# Design review: a minibinder for a Brevibacillus thioredoxin-like fold protein

The target was the thioredoxin-like fold domain-containing protein from Brevibacillus.

Target sequence: METDNYKKFLKNPNRFLEKIGSYFPEEMNLMKDGPSIDFTWVRKKTCGTVIYIMSESCKYCRYDAIKEFADKYNKFSYMIFLYGSEESKEQIKEEYGISIPIELTDLKEIGEKLFIELVPTMITMNSVGQIITCGLFDNKVESLEMKMEPFLNVYYSLESC

Starting binder sequence: SEVKKEAEKLKRELYSLVIKTDYSDREALKEIYAKMKKYKEEYDEYMSDILETFLLRLKKRLQ

Structure prediction before any mutation:
Amino acid sequence: METDNYKKFLKNPNRFLEKIGSYFPEEMNLMKDGPSIDFTWVRKKTCGTVIYIMSESCKYCRYDAIKEFADKYNKFSYMIFLYGSEESKEQIKEEYGISIPIELTDLKEIGEKLFIELVPTMITMNSVGQIITCGLFDNKVESLEMKMEPFLNVYYSLESC
Amino acid sequence: SEVKKEAEKLKRELYSLVIKTDYSDREALKEIYAKMKKYKEEYDEYMSDILETFLLRLKKRLQ
């Protein structure tokens, strides 16, 4: 009595594997008819970048752990892509006290360009803009730390060597 | 234990390679793949889900 088949299909391991090592776009539209947003700054960082894909209508999309993680690990750069309204964006900033930049997005546009179909999703990238991990996360710092394990071992716990 | 210390040291080296490799350089990918495969053979119980994922990805890219 074991494996939930719907969990296997929901995660789609082949699509996940296809993202790892791919370059994050240097620029792209987050909204179908919106301006092209520059992401070349991702390749100018020394440690890494985390982008969260969120939706205002997603009941599992909370920001407590995102804030706590960013406060704890300030060497990385952070950004949030939010499918939602300007009102939701401002409410999130005020309610959680986060300073992470939030850009509004159309989930269809993100799905076509990044092959991301689910929220909440965490994308981690190295200093040359290659995706290292990509997937769903829980609103728990431990879940984020698991996704960032290579970066944390290199940039935070390596000094214990 | 000494085994655990060695496994963690080698895992840190693998994480550094994962983060810093040029994924367009096929010879670099072959070297990382060989190192990860050897690590899994010798230290399977210390292997992380992320390293398992990268091992699969590298295997497919190098076929």
């Amino acid at each position: 009595m074991e494996t939930d088949n719907y969990k296997k299909f929901l995660k789609n391991p082949n699509r996940f594997l296809e993202k790892i090592g791919s370059y994050f776009p240097e620029e792209m539209n987050l909204m179908k008819d919106g301006p092209s947003i520059d992401f070349t700054w991702v390749r100018k960082k020394t440690c890494g970048t985390v982008i969260y894909i969120m939706s205002e209508s997603c009941k599992y999309c909370r920001y407590d752990a995102i804030k706590e993680f960013a406060d704890k690990y300030n060497k990385f750069s952070y950004m949030i892509f939010l499918y939602g309204s300007e009102e939701s964006k401002e409410q999130i900033k005020e309610e959680y006290g986060i300073s992470i930049p939030i850009e509004l997005t159309d989930l269809k546009e993100i799905g076509e360009k990044l092959f991301i179909e689910l929220v909440p999703t965490m994308i981690t990238m190295n200093s040359v803009g290659q995706i290292i991990t990509c997937g769903l996360f829980d609103n728990k710092v431990e879940s984020l730390e698991m996704k960032m394990e290579p970066f944390l071992n290199v940039y935070y716990s390596l000094e214990s060597c | 234990s000494e085994v655990k210390k060695e496994a963690e040291k080698l895992k840190r080296e693998l994480y550094s390679l994962v983060i810093k490799t040029d994924y367009s350089d096929r010879e670099a990918l072959k070297e990382i793949y060989a190192k990860m495969k050897k690590y899994k053979e010798e230290y399977d119980e210390y292997m992380s889900d992320i390293l398992e994922t990268f091992l699969l990805r590298l295997k497919k890219r190098l076929q």

All structures and binding changes described here were computed predictions rather than measurements.

## 1. T21L

Introducing T21L into the binder kept its predicted affinity about the same, and the starting design remained the incumbent. Threonine and leucine at this loop position both only grazed target Gln130, so the added hydrophobic bulk apparently went unused.

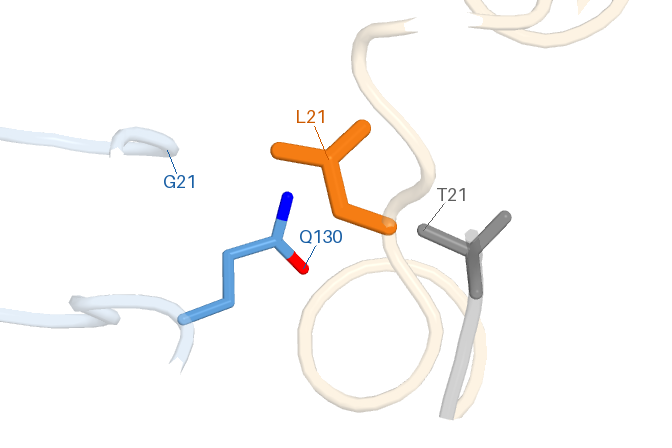
T21L near target Gly21 and Gln130, with the old side chain gray, the new one orange and target residues blue. Dashes in these pictures mark polar contacts in a single prediction; the discussion ignores those that don't recur across predictions.

## 2. K11I

The K11I design's modelled affinity was lower than the incumbent's. Lys11, in helix 1, had brushed target Glu149, whereas isoleucine made no lasting contact. The binder shifted, and helix 3 lost contacts with target Leu17, Ile20 and Lys147, suggesting an indirect cost.

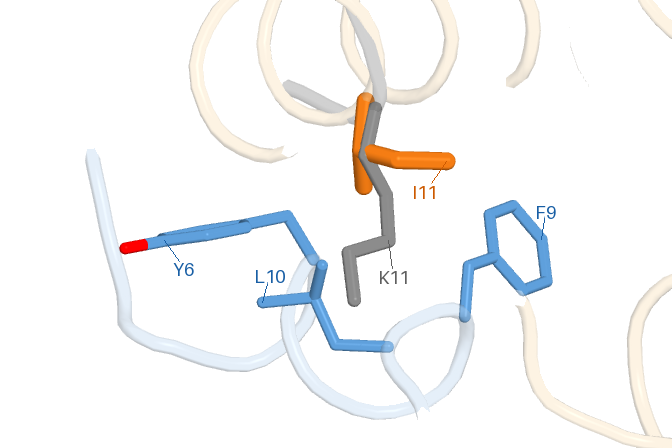
K11I near target Tyr6, Phe9 and Leu10, with the old binder laid onto the new pose.

## 3. I19S

I19S was strongly unfavorable for predicted binding. Ile19, in helix 1, had nestled against target Pro150, Phe151 and Val154, its backbone hydrogen-bonded to target Asn126. The serine design could not be placed reliably, probably because a small polar side chain could not cover that hydrophobic patch.

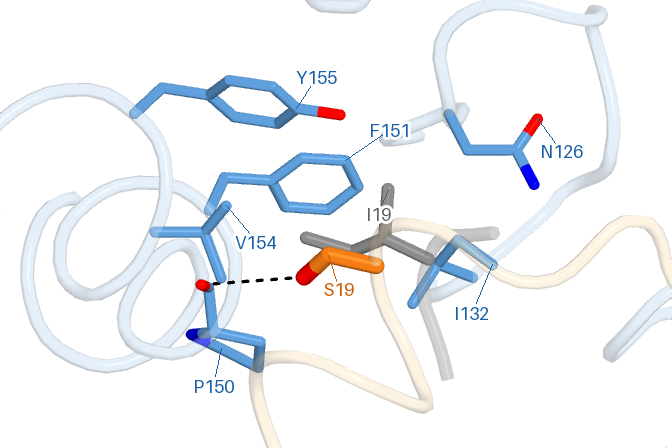
I19S with target Asn126, Ile132, Pro150, Phe151, Val154 and Tyr155.

## 4. R57Q

R57Q left computed affinity essentially unchanged and was not kept. Arg57, in helix 3, had hydrogen-bonded to the backbone of target Leu17 and Ile20. Glutamine simply rested against target Ile20, but binder Arg61 gained a bond to that residue's backbone and binder Tyr23 reached target Ile132, which may have compensated.

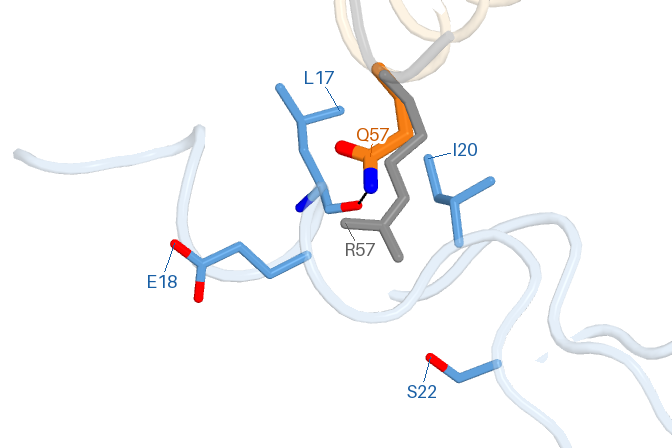
R57Q with target Leu17, Glu18, Ile20 and Ser22.

## 5. Y15V

Introducing Y15V sharply lowered predicted affinity. Tyr15, in helix 1, had hydrogen-bonded to target Glu149 and lain across target Glu149, Pro150 and Asn153. No dependable binding arrangement emerged with valine, plausibly because it lacks both the ring's reach and its hydroxyl.

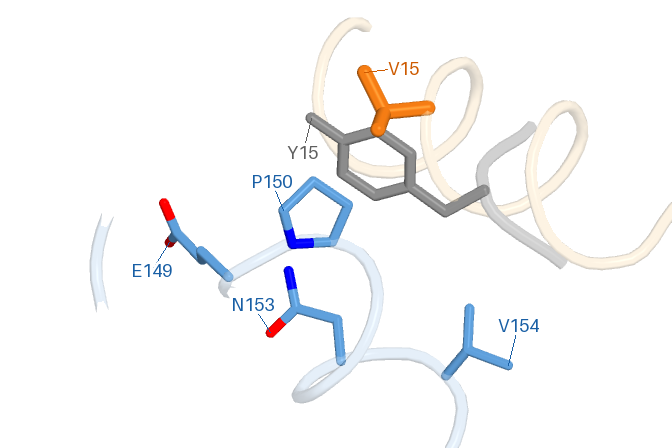
Y15V with target Glu149, Pro150, Asn153 and Val154.

## 6. K11Y

The K11Y design's expected affinity was far below the incumbent's, and its placement on the target was uncertain. Binder Lys11 had made only glancing contact with target Glu149, too little to explain so large a loss.

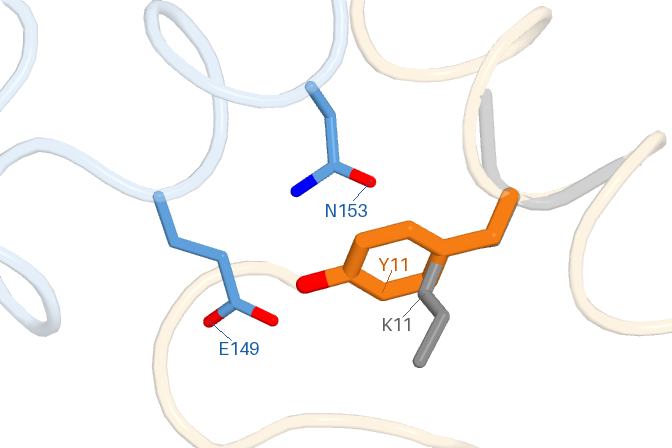
K11Y near target Glu149 and Asn153, with the variant laid onto the earlier design's pose.

## 7. Y15T

Y15T was unfavorable for modelled binding. Threonine still touched target Pro150 but gave up tyrosine's contacts with target Glu149 and Asn153. The binder moved, bringing its Lys20 onto target Val154 and taking its Ile50 off target Lys147 and Pro150. Again, a short side chain seemed unable to replace tyrosine.

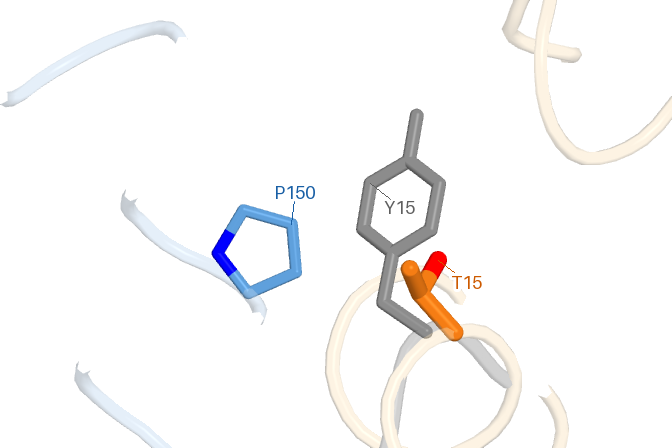
Y15T near target Pro150, with the old binder laid onto the new pose.

## 8. K11H

K11H greatly raised predicted affinity, and this design became the incumbent. Histidine had no persistent target contact, not even lysine's light touch on target Glu149. Elsewhere, binder Lys20 met target Val154, binder Asp22 hydrogen-bonded to target Gln130, and binder Tyr23 reached target Ile20, while contacts with target Asn126, Lys147 and Leu17 were lost. The benefit appeared indirect, and the contacts did not reveal how histidine produced it.

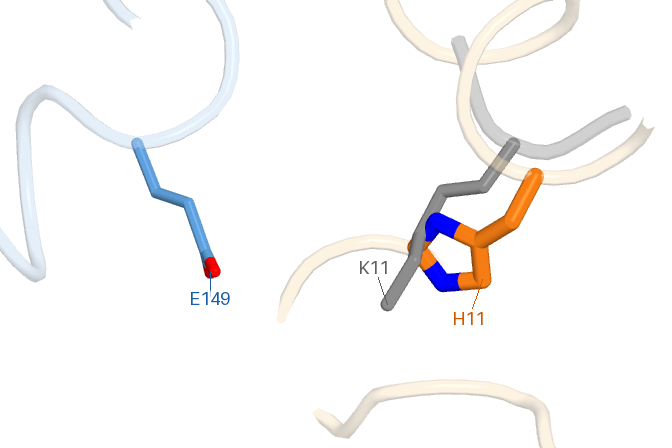
K11H near target Glu149.

## 9. R61I

Introducing R61I into the new incumbent kept computed affinity about level, and the edit was dropped. Arg61, in helix 3, had touched target Ile20 and hydrogen-bonded to its backbone, whereas isoleucine held no steady contact. Some packing elsewhere also went, but binder Arg57 gained bonds to the backbone of target Glu18 and Ile20, suggesting that the arginines could cover for each other.

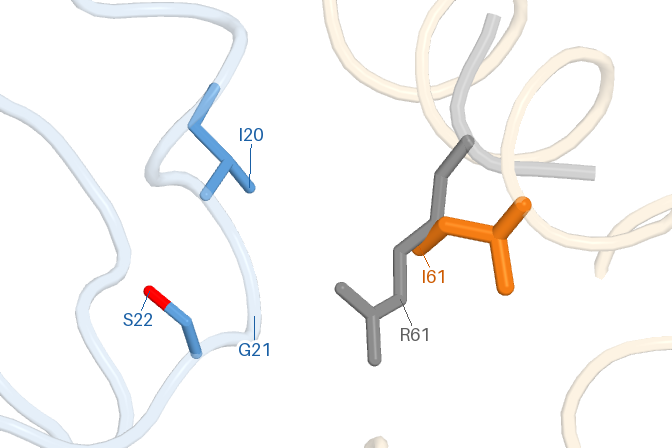
R61I with target Ile20, Gly21 and Ser22.

## 10. Y15F

The Y15F design's predicted affinity was much lower than the incumbent's, and it yielded no trustworthy complex. Phenylalanine retained the ring but lacked the hydroxyl, implying that binder Tyr15's hydrogen bond to target Glu149 mattered and that aromatic packing alone was insufficient.

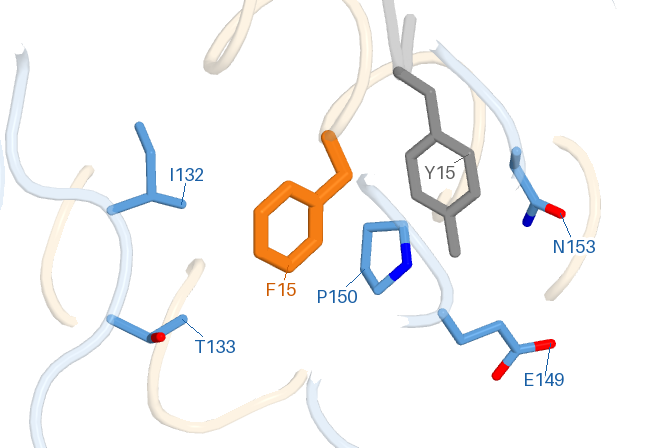
Y15F with target Ile132, Thr133, Glu149, Pro150 and Asn153.

## 11. R57E

R57E was highly unfavorable for computed binding. The incumbent's Arg57 had leaned on target Ile20, while glutamate only skimmed target Leu17. The contacts gained with K11H disappeared, although binder Ile19 regained its backbone bond to target Asn126. Since neutral glutamine had been tolerated earlier, the likely problem was negative charge near the target's backbone carbonyls and Glu18.

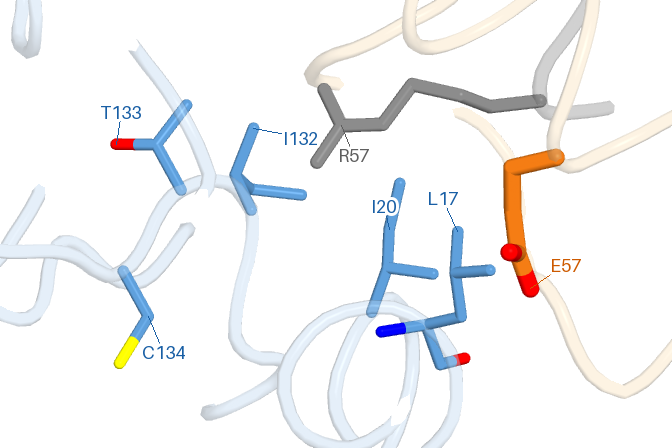
R57E with target Leu17, Ile20, Ile132, Thr133 and Cys134.

## 12. K20Y

K20Y cut expected affinity steeply. Lys20, at the end of helix 1, had lain against target Val154, and the tyrosine design found no convincing position. A bulky, rigid ring may have fitted poorly where a flexible chain had sat.

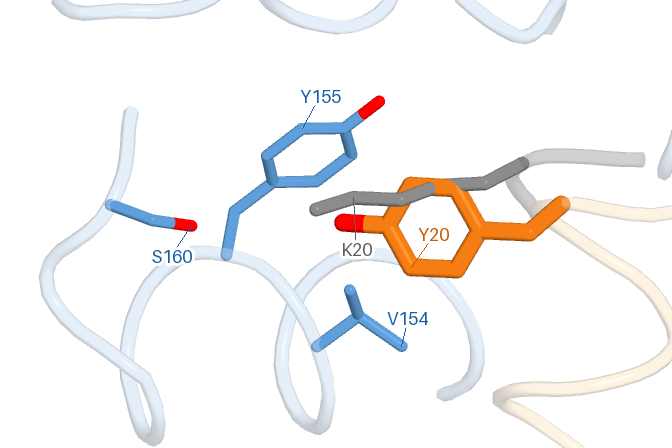
K20Y with target Val154, Tyr155 and Ser160.

## 13. I50H

Introducing I50H raised predicted affinity, and the edit joined K11H in the incumbent. Ile50, in helix 3, had contacted target Met146, Glu149 and Pro150. Histidine sat against target Lys147 and Pro150 and hydrogen-bonded to the backbone of target Met146, a combination that probably helped. Binder Thr21 also gained a backbone bond to target Asn126, while binder Lys60 lost its salt bridge with target Glu18.

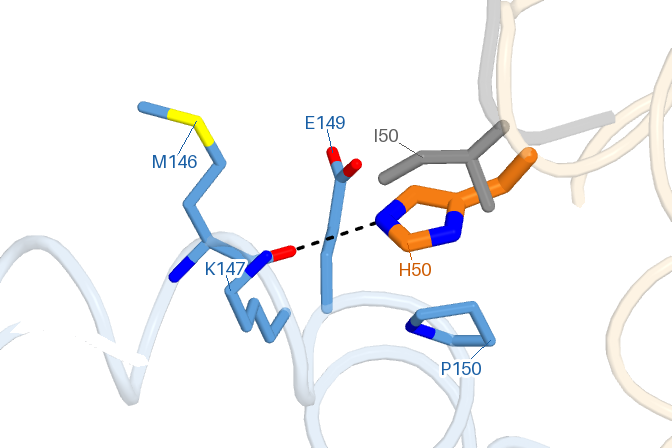
I50H with target Met146, Lys147, Glu149 and Pro150.

## 14. H11K

The H11K design's modelled affinity was lower than the incumbent's, so histidine stayed. Neither residue steadily touched the target. With lysine restored, binder Lys20 left target Val154, although binder Ile19 and Lys60 regained their links to target Asn126 and Glu18, respectively. His11 thus seemed to help indirectly even with His50 present.

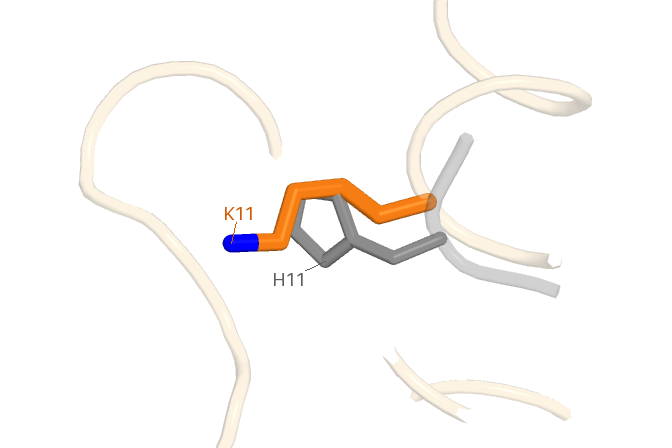
H11K, with no target residue close enough to be drawn.

## 15. T21P

T21P was very unfavorable for predicted binding. Binder Thr21's backbone hydrogen bond to target Asn126 vanished, the binder shifted, and neighboring loop residues lost contacts with target Gln130, Ile20 and Gly21. Leucine had been tolerated earlier, so proline's constrained backbone and missing amide hydrogen were the likelier causes.

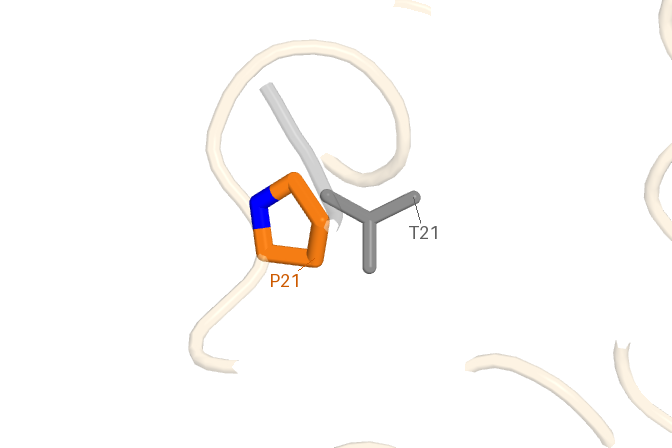
T21P, with no target residue near enough to be shown.

## 16. Y23T

Y23T lowered computed affinity severely. In the binder's loop, Tyr23 had spanned target Ile20, Gly21, Gln130 and Ile132, its backbone hydrogen-bonded to target Gln130. The threonine design had no reliable binding mode, presumably because the short side chain could not bridge the target's loop and strand.

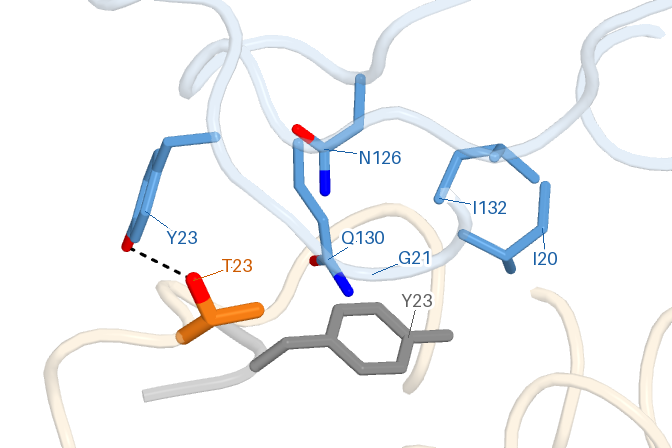
Binder edit Y23T with target Ile20, Gly21, Tyr23, Asn126, Gln130 and Ile132.

## 17. K20A

Introducing K20A greatly reduced predicted affinity. Binder Lys20 had stretched along target Val154 and Tyr155, and with alanine the complex could not be modelled with confidence. Together with K20Y, this suggested a need for both length and flexibility, though charge may also have mattered.

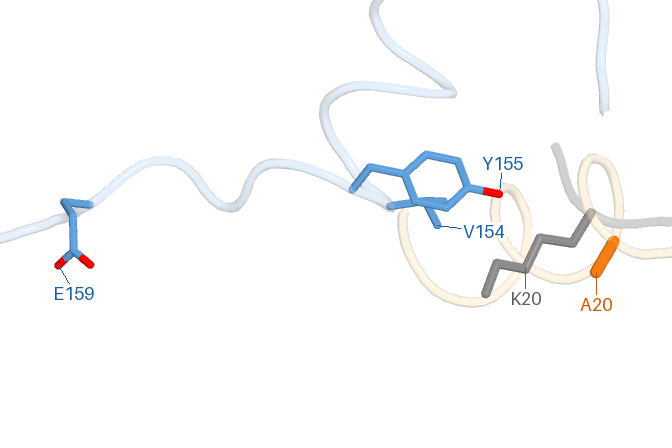
K20A with target Val154, Tyr155 and Glu159.

## 18. Y23F

The Y23F design's expected affinity fell below the incumbent's. Phenylalanine stayed against target Gly21 and Gln130 but lost target Ile20 and Ile132. The binder loop's hydrogen bonds to target Asn126 and Gln130 also went, despite new contacts that included a bond from binder Asp22 to the target's own Tyr23. The hydroxyl may have helped seat the ring, although no hydrogen bond was attributed to it.

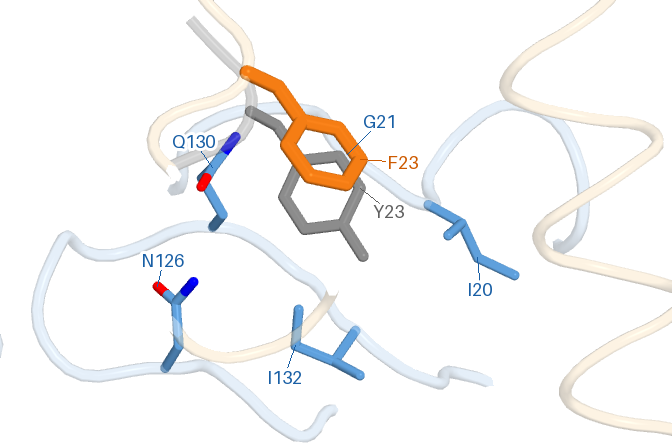
Y23F with target Ile20, Gly21, Asn126, Gln130 and Ile132.

## The best design

Design 13, carrying K11H and I50H, was best overall. It had a confidently modelled interface and was predicted to bind far better than the starting design.

Final binder sequence: SEVKKEAEKLHRELYSLVIKTDYSDREALKEIYAKMKKYKEEYDEYMSDHLETFLLRLKKRLQ

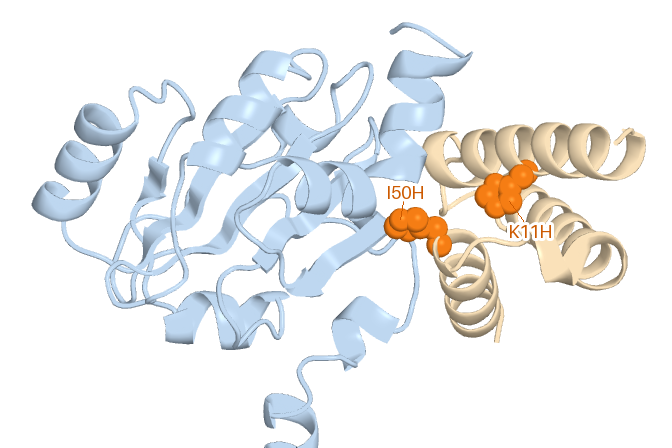
The final complex, with the target pale blue, the binder pale orange and the side chains changed by K11H and I50H as orange spheres.

## What this target wants from a binder

On binder helix 1, the predictions favored Tyr15, with its hydroxyl, against target Glu149 and Pro150, hydrophobic Ile19 over target Pro150, Phe151 and Val154, and long, flexible Lys20 along target Val154 and Tyr155. Histidine was preferred at position 11 despite making no steady contact.

In the binder's loop, they favored Tyr23 bridging target Ile20 and Ile132, with the backbone of position 21 bonded to target Asn126 and binder Asp22 bonded to target Gln130. On helix 3, they favored His50, which combined packing with a bond to the backbone of target Met146. Binder Phe54 and Leu58 covered target Ile20 but were never varied, and binder Arg57 and Arg61 each tolerated an uncharged replacement separately.

The predictions argued against small side chains at binder positions 15, 19, 20 and 23, phenylalanine at 15 or 23, isoleucine at 11, tyrosine at 11 or 20, proline at 21 and negative charge at 57.